# Side-chain replacements in a minibinder against an EthD domain-containing protein

The target is an EthD domain-containing protein from Comamonadaceae.

Target sequence: MKPNCVKRLGLVVKKASMSHEEFVQHWFHVHAELCKKLPNMRRYSVNLVDRERFPEFGYDGFSELWFDSEAALVASLASPEGKTLLADLPNFTERIYPILSHEYHQIWS

Starting binder sequence: QSKEAQAAFTAIQHFNFLNPEEREEVKRKLREKGHDIEFLLNEDGTVKSLDDVSDEEFDRLEESFPDIAEVLVEVFAKKDAEREAAQ

In silico complex, binder last:
């Protein structure tokens, strides 16, 4: 069975010096605007995690970036837009854990 | 360390998604282009932590980055094609 797309998850831990509100403001209104400029990206979402309800997960949130192939993903993040995006990560994150996955749609709209 | 060098270093972390044979292919292709990336790698074959890379090593990375990016894209494209053929 062939996957419908390739997805990159970026699991993030908030920079310790920032409040939750500052973190969300930067992520949604600075970082996400940079991310929307990536070449080859088909879809993009940002997910907040309630650390109090899910403390063992260990991350404050995660991004999801959809691509047609692994090569398209790698080329996108290696582009000038990708480098600009990645250079912004230390401004609001303490740590990011990248995951590459292949997505198979079960129910999709 | 400049933000550009750190961004380049972050971008090459995708090397870690490759299996050992694919990593050897990247290293071979880069050596054909005149680059040796062993200085960026841990003993287990993965890319070093940002904290373990010297200023001189960051300079070498920045000089090599266009070729590293090209070879990574090429090897991932081959991996994509092999996966498609196996479907």
């Amino acid at each position: 069975m062939k996957p419908n797309c390739v997805k990159r998850l970026g699991l993030v831990v908030k920079k310790a010096s920032m409040s939750h509100e500052e973190f969300v403001q930067h992520w949604f209104h600075v970082h996400a605007e940079l991310c929307k400029k990536l070449p080859n990206m088909r879809r993009y979402s940002v997910n907040l995690v309630d650390r109090e309800r899910f403390p063992e997960f260990g991350y404050d949130g995660f991004s999801e970036l959809w691509f047609d192939s692994e090569a398209a993903l790698v080329a996108s993040l290696a582009s000038p837009e990708g480098k600009t995006l990645l250079a912004d990560l230390p401004n609001f994150t303490e740590r990011i854990y990248p995951i590459l996955s292949h997505e198979y749609h079960q129910i999709w709209s | 360390q400049s933000k550009e060098a750190q961004a380049a270093f972050t971008a090459i972390q995708h090397f870690n998604f490759l299996n050992p044979e694919e990593r050897e292919e990247v290293k071979r292709k880069l050596r054909e282009k005149g680059h040796d990336i062993e200085f960026l790698l841990n003993e287990d074959g993965t890319v070093k932590s940002l904290d373990d890379v010297s200023d001189e090593e960051f300079d070498r990375l920045e000089e090599s980055f266009p070729d590293i990016a090209e070879v990574l894209v090429e090897v991932f494209a081959k991996k994509d094609a092999e996966r498609e053929a196996a479907q």

All structures and binding outcomes here are computed predictions, with nothing measured at the bench.

## F76Y, D80R and R83T

All three replacements fall on binder helix 3. F76 lies against target E70, A71 and V74, D80 hydrogen-bonds to the backbone of E70 and A71, and R83 forms a salt bridge with E70 and a hydrogen bond with target H102.

The modelled interface deteriorates sharply, so the starting sequence remains the working design. The mutant has no reliable placement on the target. Losing the polar contacts of D80 and R83 is a plausible cause, though their effects cannot be separated from that of F76Y.

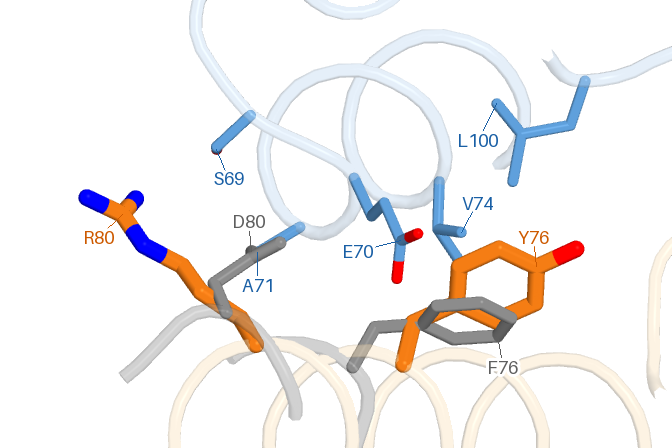
D80R and F76Y near target S69, E70, A71 and V74, with old side chains gray, new ones orange and target residues blue. Throughout, dashed lines are the polar contacts of just the one model drawn; the text goes by what most predictions agree on, which may be fewer bonds.

## V73W, K79H and R83S

On the same helix, V73 touches target V74 and A75, while K79 and R83 both meet target E70.

By the model, this mutant is far less likely to bind, and it is dropped. No dependable complex emerges. Tryptophan may be too large for the valine's place, and the acidic E70 loses its positively charged neighbours.

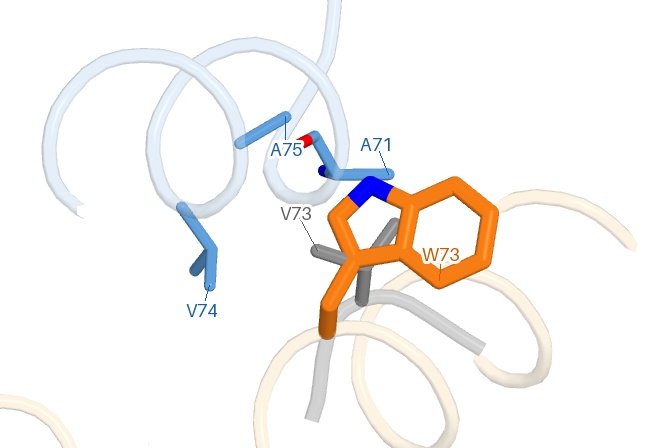
V73W beside target A71, V74 and A75.

## K3G, F17W and F76A

On binder helix 1, K3 grazes target A87 and N91, and F17 rests on target P98 and L100. The third replacement removes the helix 3 ring beside target E70, A71 and V74.

Predicted binding is essentially unchanged, and the working design stays. W17 additionally reaches target I99, while A76 lets go of V74. Binder H14 leaves target L77 and hydrogen-bonds to E70, which binder K79 no longer touches. These gains and losses may cancel.

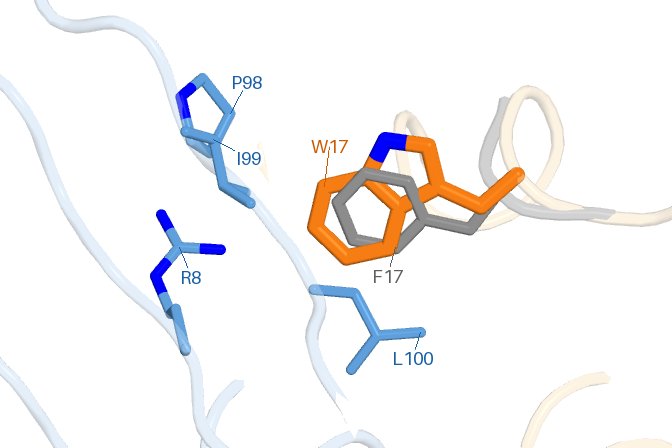
F17W with target R8, P98, I99 and L100.

## F65W, D80V and Q87W

F65, on binder helix 3, sits against target A78 and K83. D80 bonds to the target backbone at E70 and A71, and the binder's terminal Q87 does likewise at M1 and K2.

The modelled interface deteriorates badly, and none of the replacements is kept. The binder's position becomes uncertain. Valine cannot reproduce aspartate's side-chain hydrogen bonds, although either bulky tryptophan could also contribute.

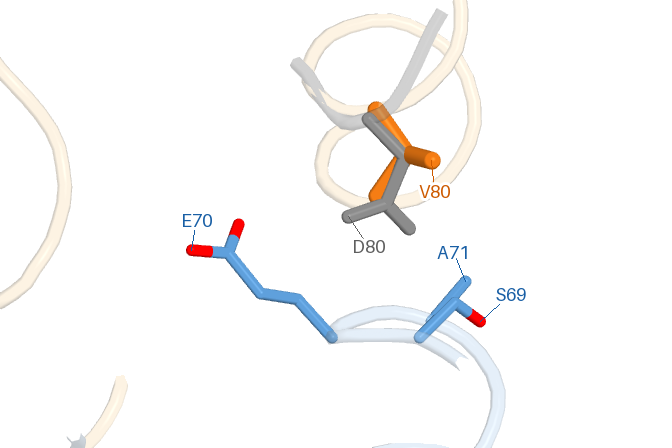
D80V next to target S69, E70 and A71.

## E4Q and L72P

Both binder residues are peripheral to the interface: E4 on helix 1 brushes target K83, and L72 on helix 3 only just reaches target V74.

The model makes this mutant much less likely to bind, so it is discarded. It finds no settled docking arrangement. Proline lacks the backbone hydrogen-bond donor a helix needs, so distortion of helix 3 seems a better explanation than any lost contact.

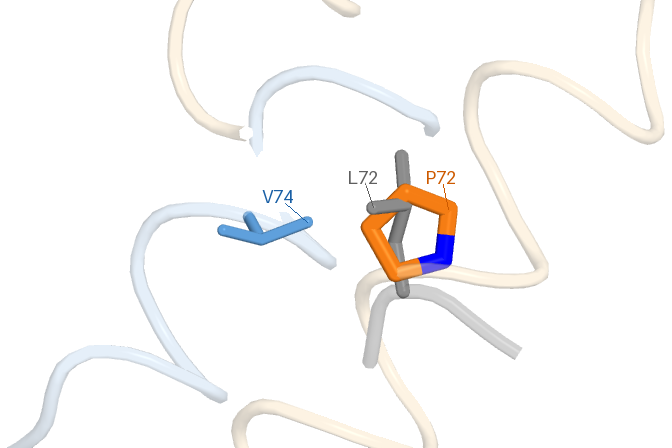
L72P opposite target V74.

## H14L and R83E

H14 on binder helix 1 nestles against target L73, V74 and L77. R83 links helix 3 to target E70 and H102.

A large deterioration of the modelled interface follows, leaving the working design unchanged. L14 preserves the histidine's hydrophobic contacts, but E83 loses the salt bridge and hydrogen bond and puts a negative charge near E70. The charge reversal is the likelier culprit, though position 14 also loses a polar ring.

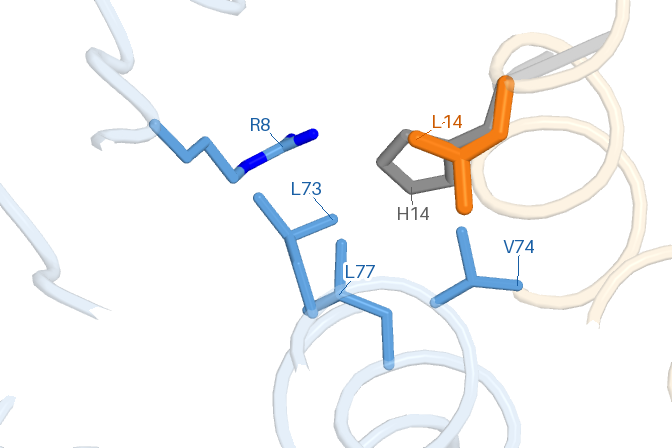
H14L among target R8, L73, V74 and L77.

## F17Y and D80N

One replacement adds a hydroxyl to the binder ring lying on target P98 and L100. The other neutralises the aspartate that bonds to the backbone of target E70 and A71, close to E70's own negative charge.

This mutant is far less likely to bind, by the model, and is set aside. Its placement is too uncertain to read contacts from. A charged carboxylate may suit the exposed backbone at the start of the target helix better than an amide does, but F17Y could also be responsible.

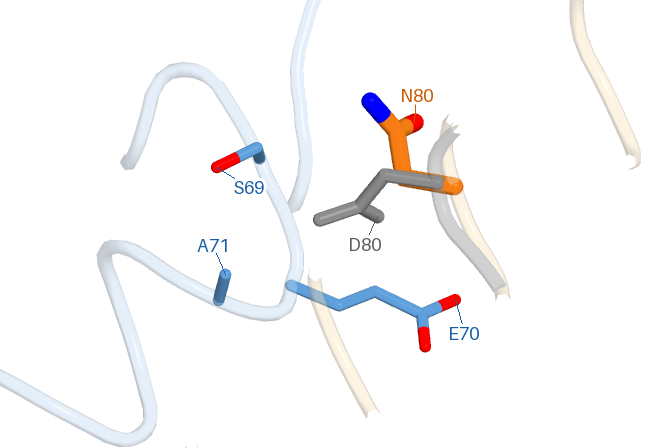
D80N, with the mutant overlaid on the earlier design's pose, near target S69, E70 and A71.

## H14R and R83A

Binder H14, against target L73, V74 and L77, becomes a long cation, while R83, the partner of target E70 and H102, is cut back to a methyl group.

The modelled interface deteriorates severely, and neither replacement is carried forward. There is no convincing bound arrangement. Arginine probably sits poorly on that hydrophobic patch, and every mutant lacking R83 has so far fared badly, always alongside other changes.

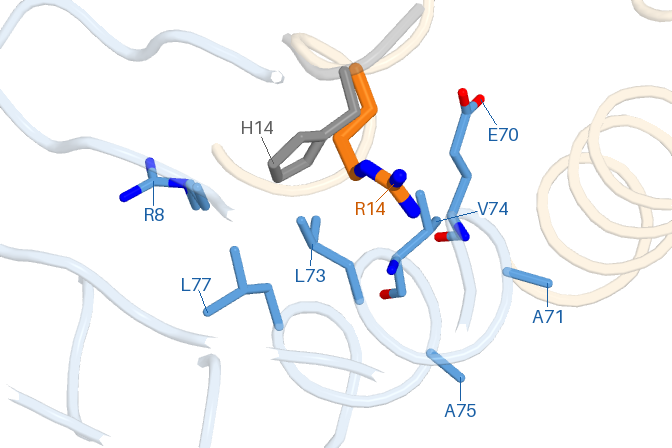
H14R, with the mutant superimposed on the earlier design's pose, beside target residues including E70, L73, V74 and L77.

## T10Q and A11V

These are neighbours on binder helix 1. T10 contacts target L86, and A11 makes only glancing contact with target L77 and L86.

The modelled interface improves greatly, and this mutant becomes the working design. Q10 stays against L86 and hydrogen-bonds to its backbone. V11 settles onto target L77 and A78, while binder H14 loses L77. The larger side chains seem to bridge a gap between the proteins, though neither can be credited alone.

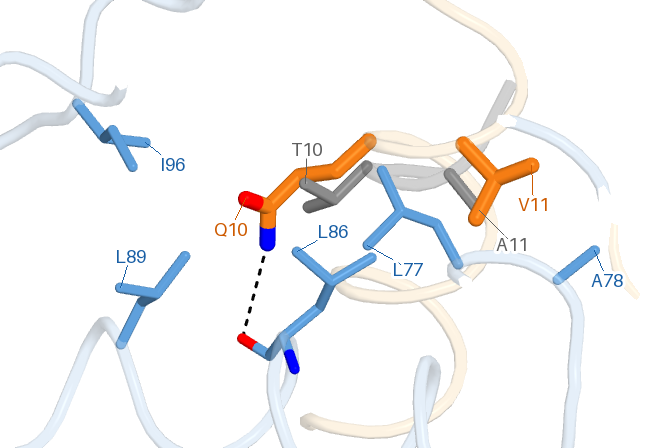
T10Q and A11V with target L77, A78, L86, L89 and I96.

## F76M and E84D

Back on binder helix 3, F76 covers target E70, A71 and V74, and E84 now only skims target K2.

By the model, binding becomes much less likely, so both replacements are dropped. Yet M76 keeps the same partners, D84 forms a salt bridge with K2, and binder K79 gains one with E70. The contacts do not explain this result.

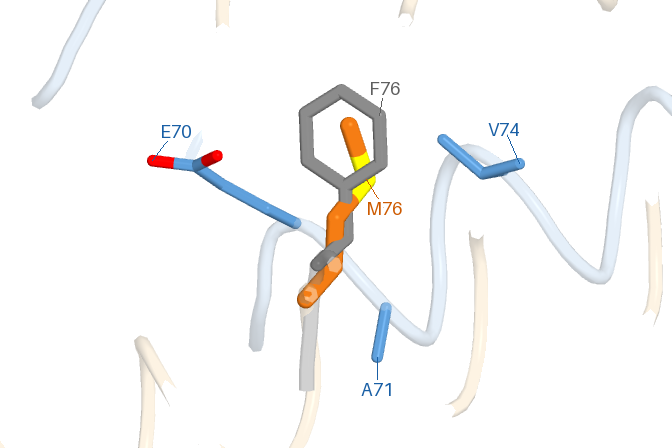
F76M against target E70, A71 and V74.

## H14N, F65L and L72A

Three binder side chains shrink: H14, which now leans on target V74; F65, against target A78 and K83; and L72, at the fringe of V74.

The modelled interface deteriorates steeply, and the working design stands. The binder cannot be placed with confidence. Trimming both helices at once may remove too much of the surface that fits the target.

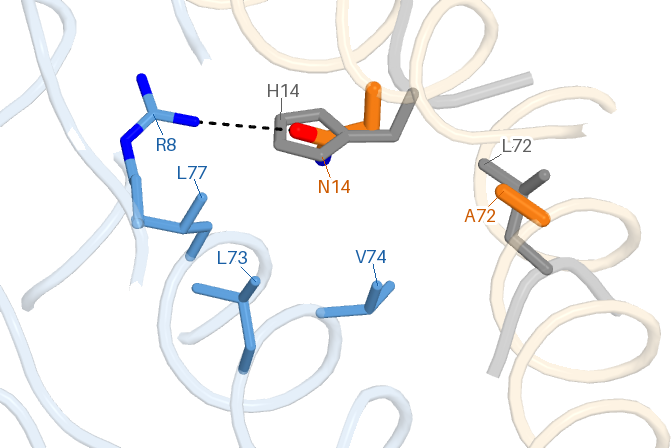
H14N and L72A near target R8, L73, V74 and L77.

## Q6Y and H14Y

Two tyrosines enter binder helix 1, replacing Q6, which hardly reaches target P90, and H14, which touches target V74.

This mutant is more likely to bind, by the model, and both replacements join the working design. Y6 spreads over target L86, L89 and P90. Y14 contacts target L73, V74 and L77 and hydrogen-bonds to target R8, while binder E84 closes on K2. The broad rings plausibly suit these hydrophobic patches, with a hydroxyl available for a polar neighbour.

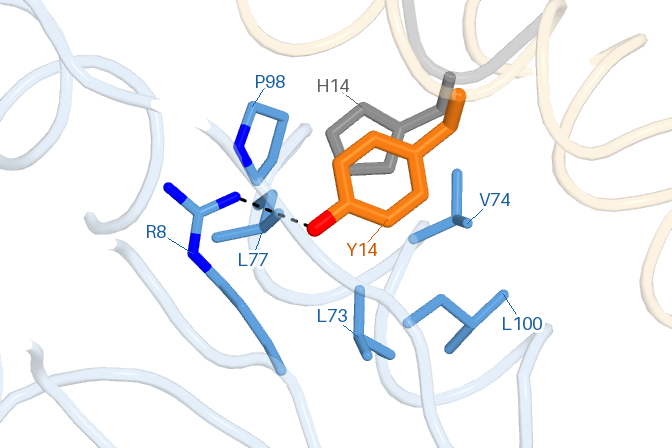
H14Y surrounded by target R8, L73, V74, L77, P98 and L100.

## A7E and A69L

A7 on binder helix 1 tucks against target K83, L86 and A87. A69 on helix 3 lightly touches target A78.

The modelled interface deteriorates greatly, and both alanines stay. E7 retains only L86, forming no salt bridge with K83. L69 reaches A78, but binder V11 and F65 both lose it. The larger residues may be wedging apart a close fit.

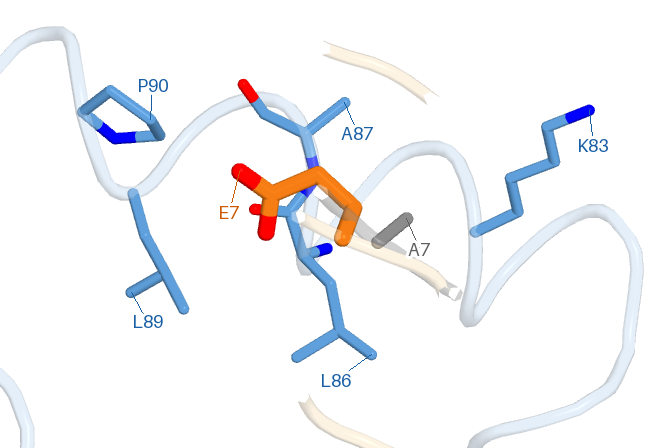
A7E near target K83, L86, A87, L89 and P90.

## K3H, V11N and F76I

In the working design, binder K3 touches target A87, V11 sits on target L77 and A78, and F76 lies across target E70, A71 and V74.

The model finds this mutant far less likely to bind, and it is not retained. H3 and N11 hydrogen-bond to the backbone of A87 and L77 respectively, and I76 keeps the ring's partners. However, N11 loses A78, and binder F65 loses target K83. Burying a polar amide may cost more than its hydrogen bond returns, and β-branched isoleucine may strain helix 3.

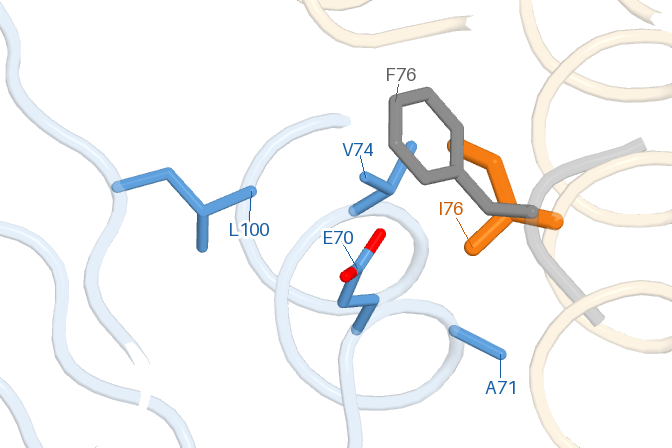
F76I with target E70, A71, V74 and L100.

## H35Q, D55E and F76A

Neither H35, in a binder loop, nor D55, on helix 3, has a lasting contact with the target. F76 still meets target E70, A71 and V74.

The modelled interface improves, and the working design takes all three replacements. Q35 and E55 still have no persistent target partner, while A76 keeps E70 and A71. Binder Y14 switches its hydrogen bond from target R8 to E70 and leaves L73, and binder Q13 gains target P98.

Removing the ring may give position 14 access to E70, since that bond also appears in the earlier F76A mutant. That one brings no overall gain, however, so the accompanying residues probably matter.

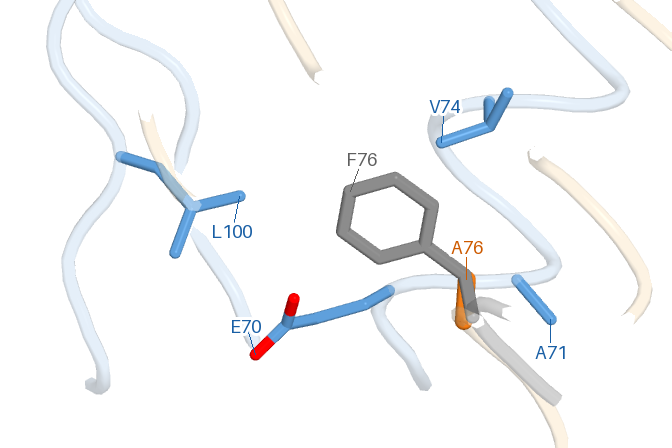
F76A beside target E70, A71, V74 and L100.

## Q10F and E84W

Binder Q10 rests on target L86, now without its backbone hydrogen bond. E84, near the end of helix 3, makes a salt bridge with target K2.

Binding is much less likely by the model, and the mutant is discarded. F10 adds target I96 and W84 adds target P3, but the K2 salt bridge disappears. Binder Y6 loses L86, and Q13 and F17 both lose target P98, suggesting that the added bulk displaces helix 1.

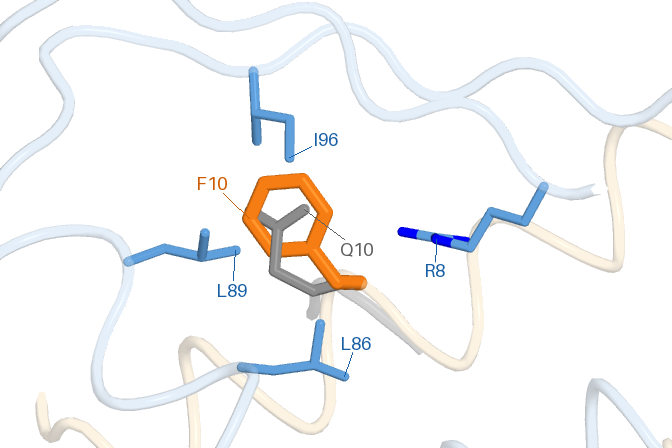
Q10F among target R8, L86, L89 and I96.

## V11G and K79R

Binder V11 gives up the side chain that meets target L77 and A78, and K79, alongside target E70, becomes arginine.

The modelled interface holds about level, so the working design is kept. G11 merely grazes target L86, while R79 forms a salt bridge with E70. The new charge pair may offset the lost packing, or valine may matter less than its contacts suggest.

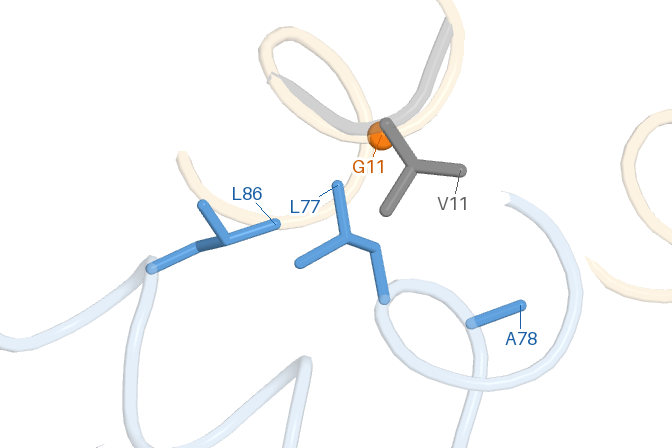
V11G near target L77, A78 and L86.

## What this target wants from a binder

The best design carries Q6Y, T10Q, A11V, H14Y, H35Q, D55E and F76A. Its interface is confidently predicted, and by the model it is far more likely to bind than the starting design.

Final binder sequence: QSKEAYAAFQVIQYFNFLNPEEREEVKRKLREKGQDIEFLLNEDGTVKSLDDVSEEEFDRLEESFPDIAEVLVEVAAKKDAEREAAQ

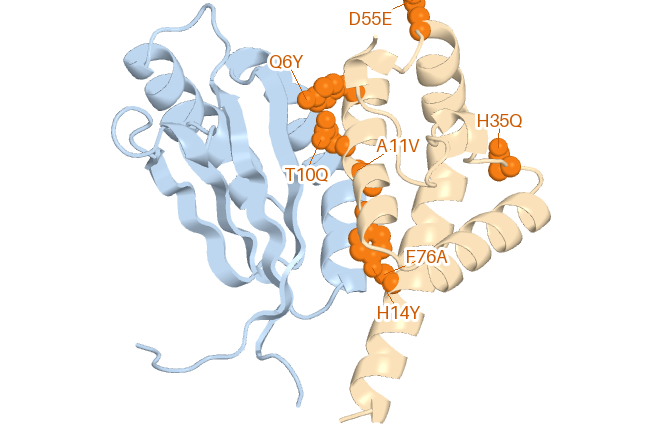
The final complex, with the target pale blue, the binder pale orange and side chains that differ from the start as orange spheres.

The predictions favor a binder helix 1 that covers the target's hydrophobic surface: tyrosine at 6 against L86, L89 and P90, tyrosine at 14 against V74 and L100 with a hydrogen bond to E70, and an aromatic ring at 17 over P98 to L100. Between these, they favor a small alanine at 7, glutamine at 10 and valine at 11, although glycine at 11 is tolerated alongside K79R.

On binder helix 3, they favor hydrophobic F65 and V73, with alanine sufficient at 76. The polar end pairs binder D80 with the target backbone at E70 and A71, R83 with target E70 and H102, lysine or arginine at 79 with E70, and E84 with target K2.

The predictions argue against replacing D80 or R83, putting proline in helix 3, crowding positions 7, 10, 69 or 73, and placing asparagine at 11 or 14. Every mutant combines replacements, so these preferences remain inferences, and extra contacts alone do not ensure better predicted binding.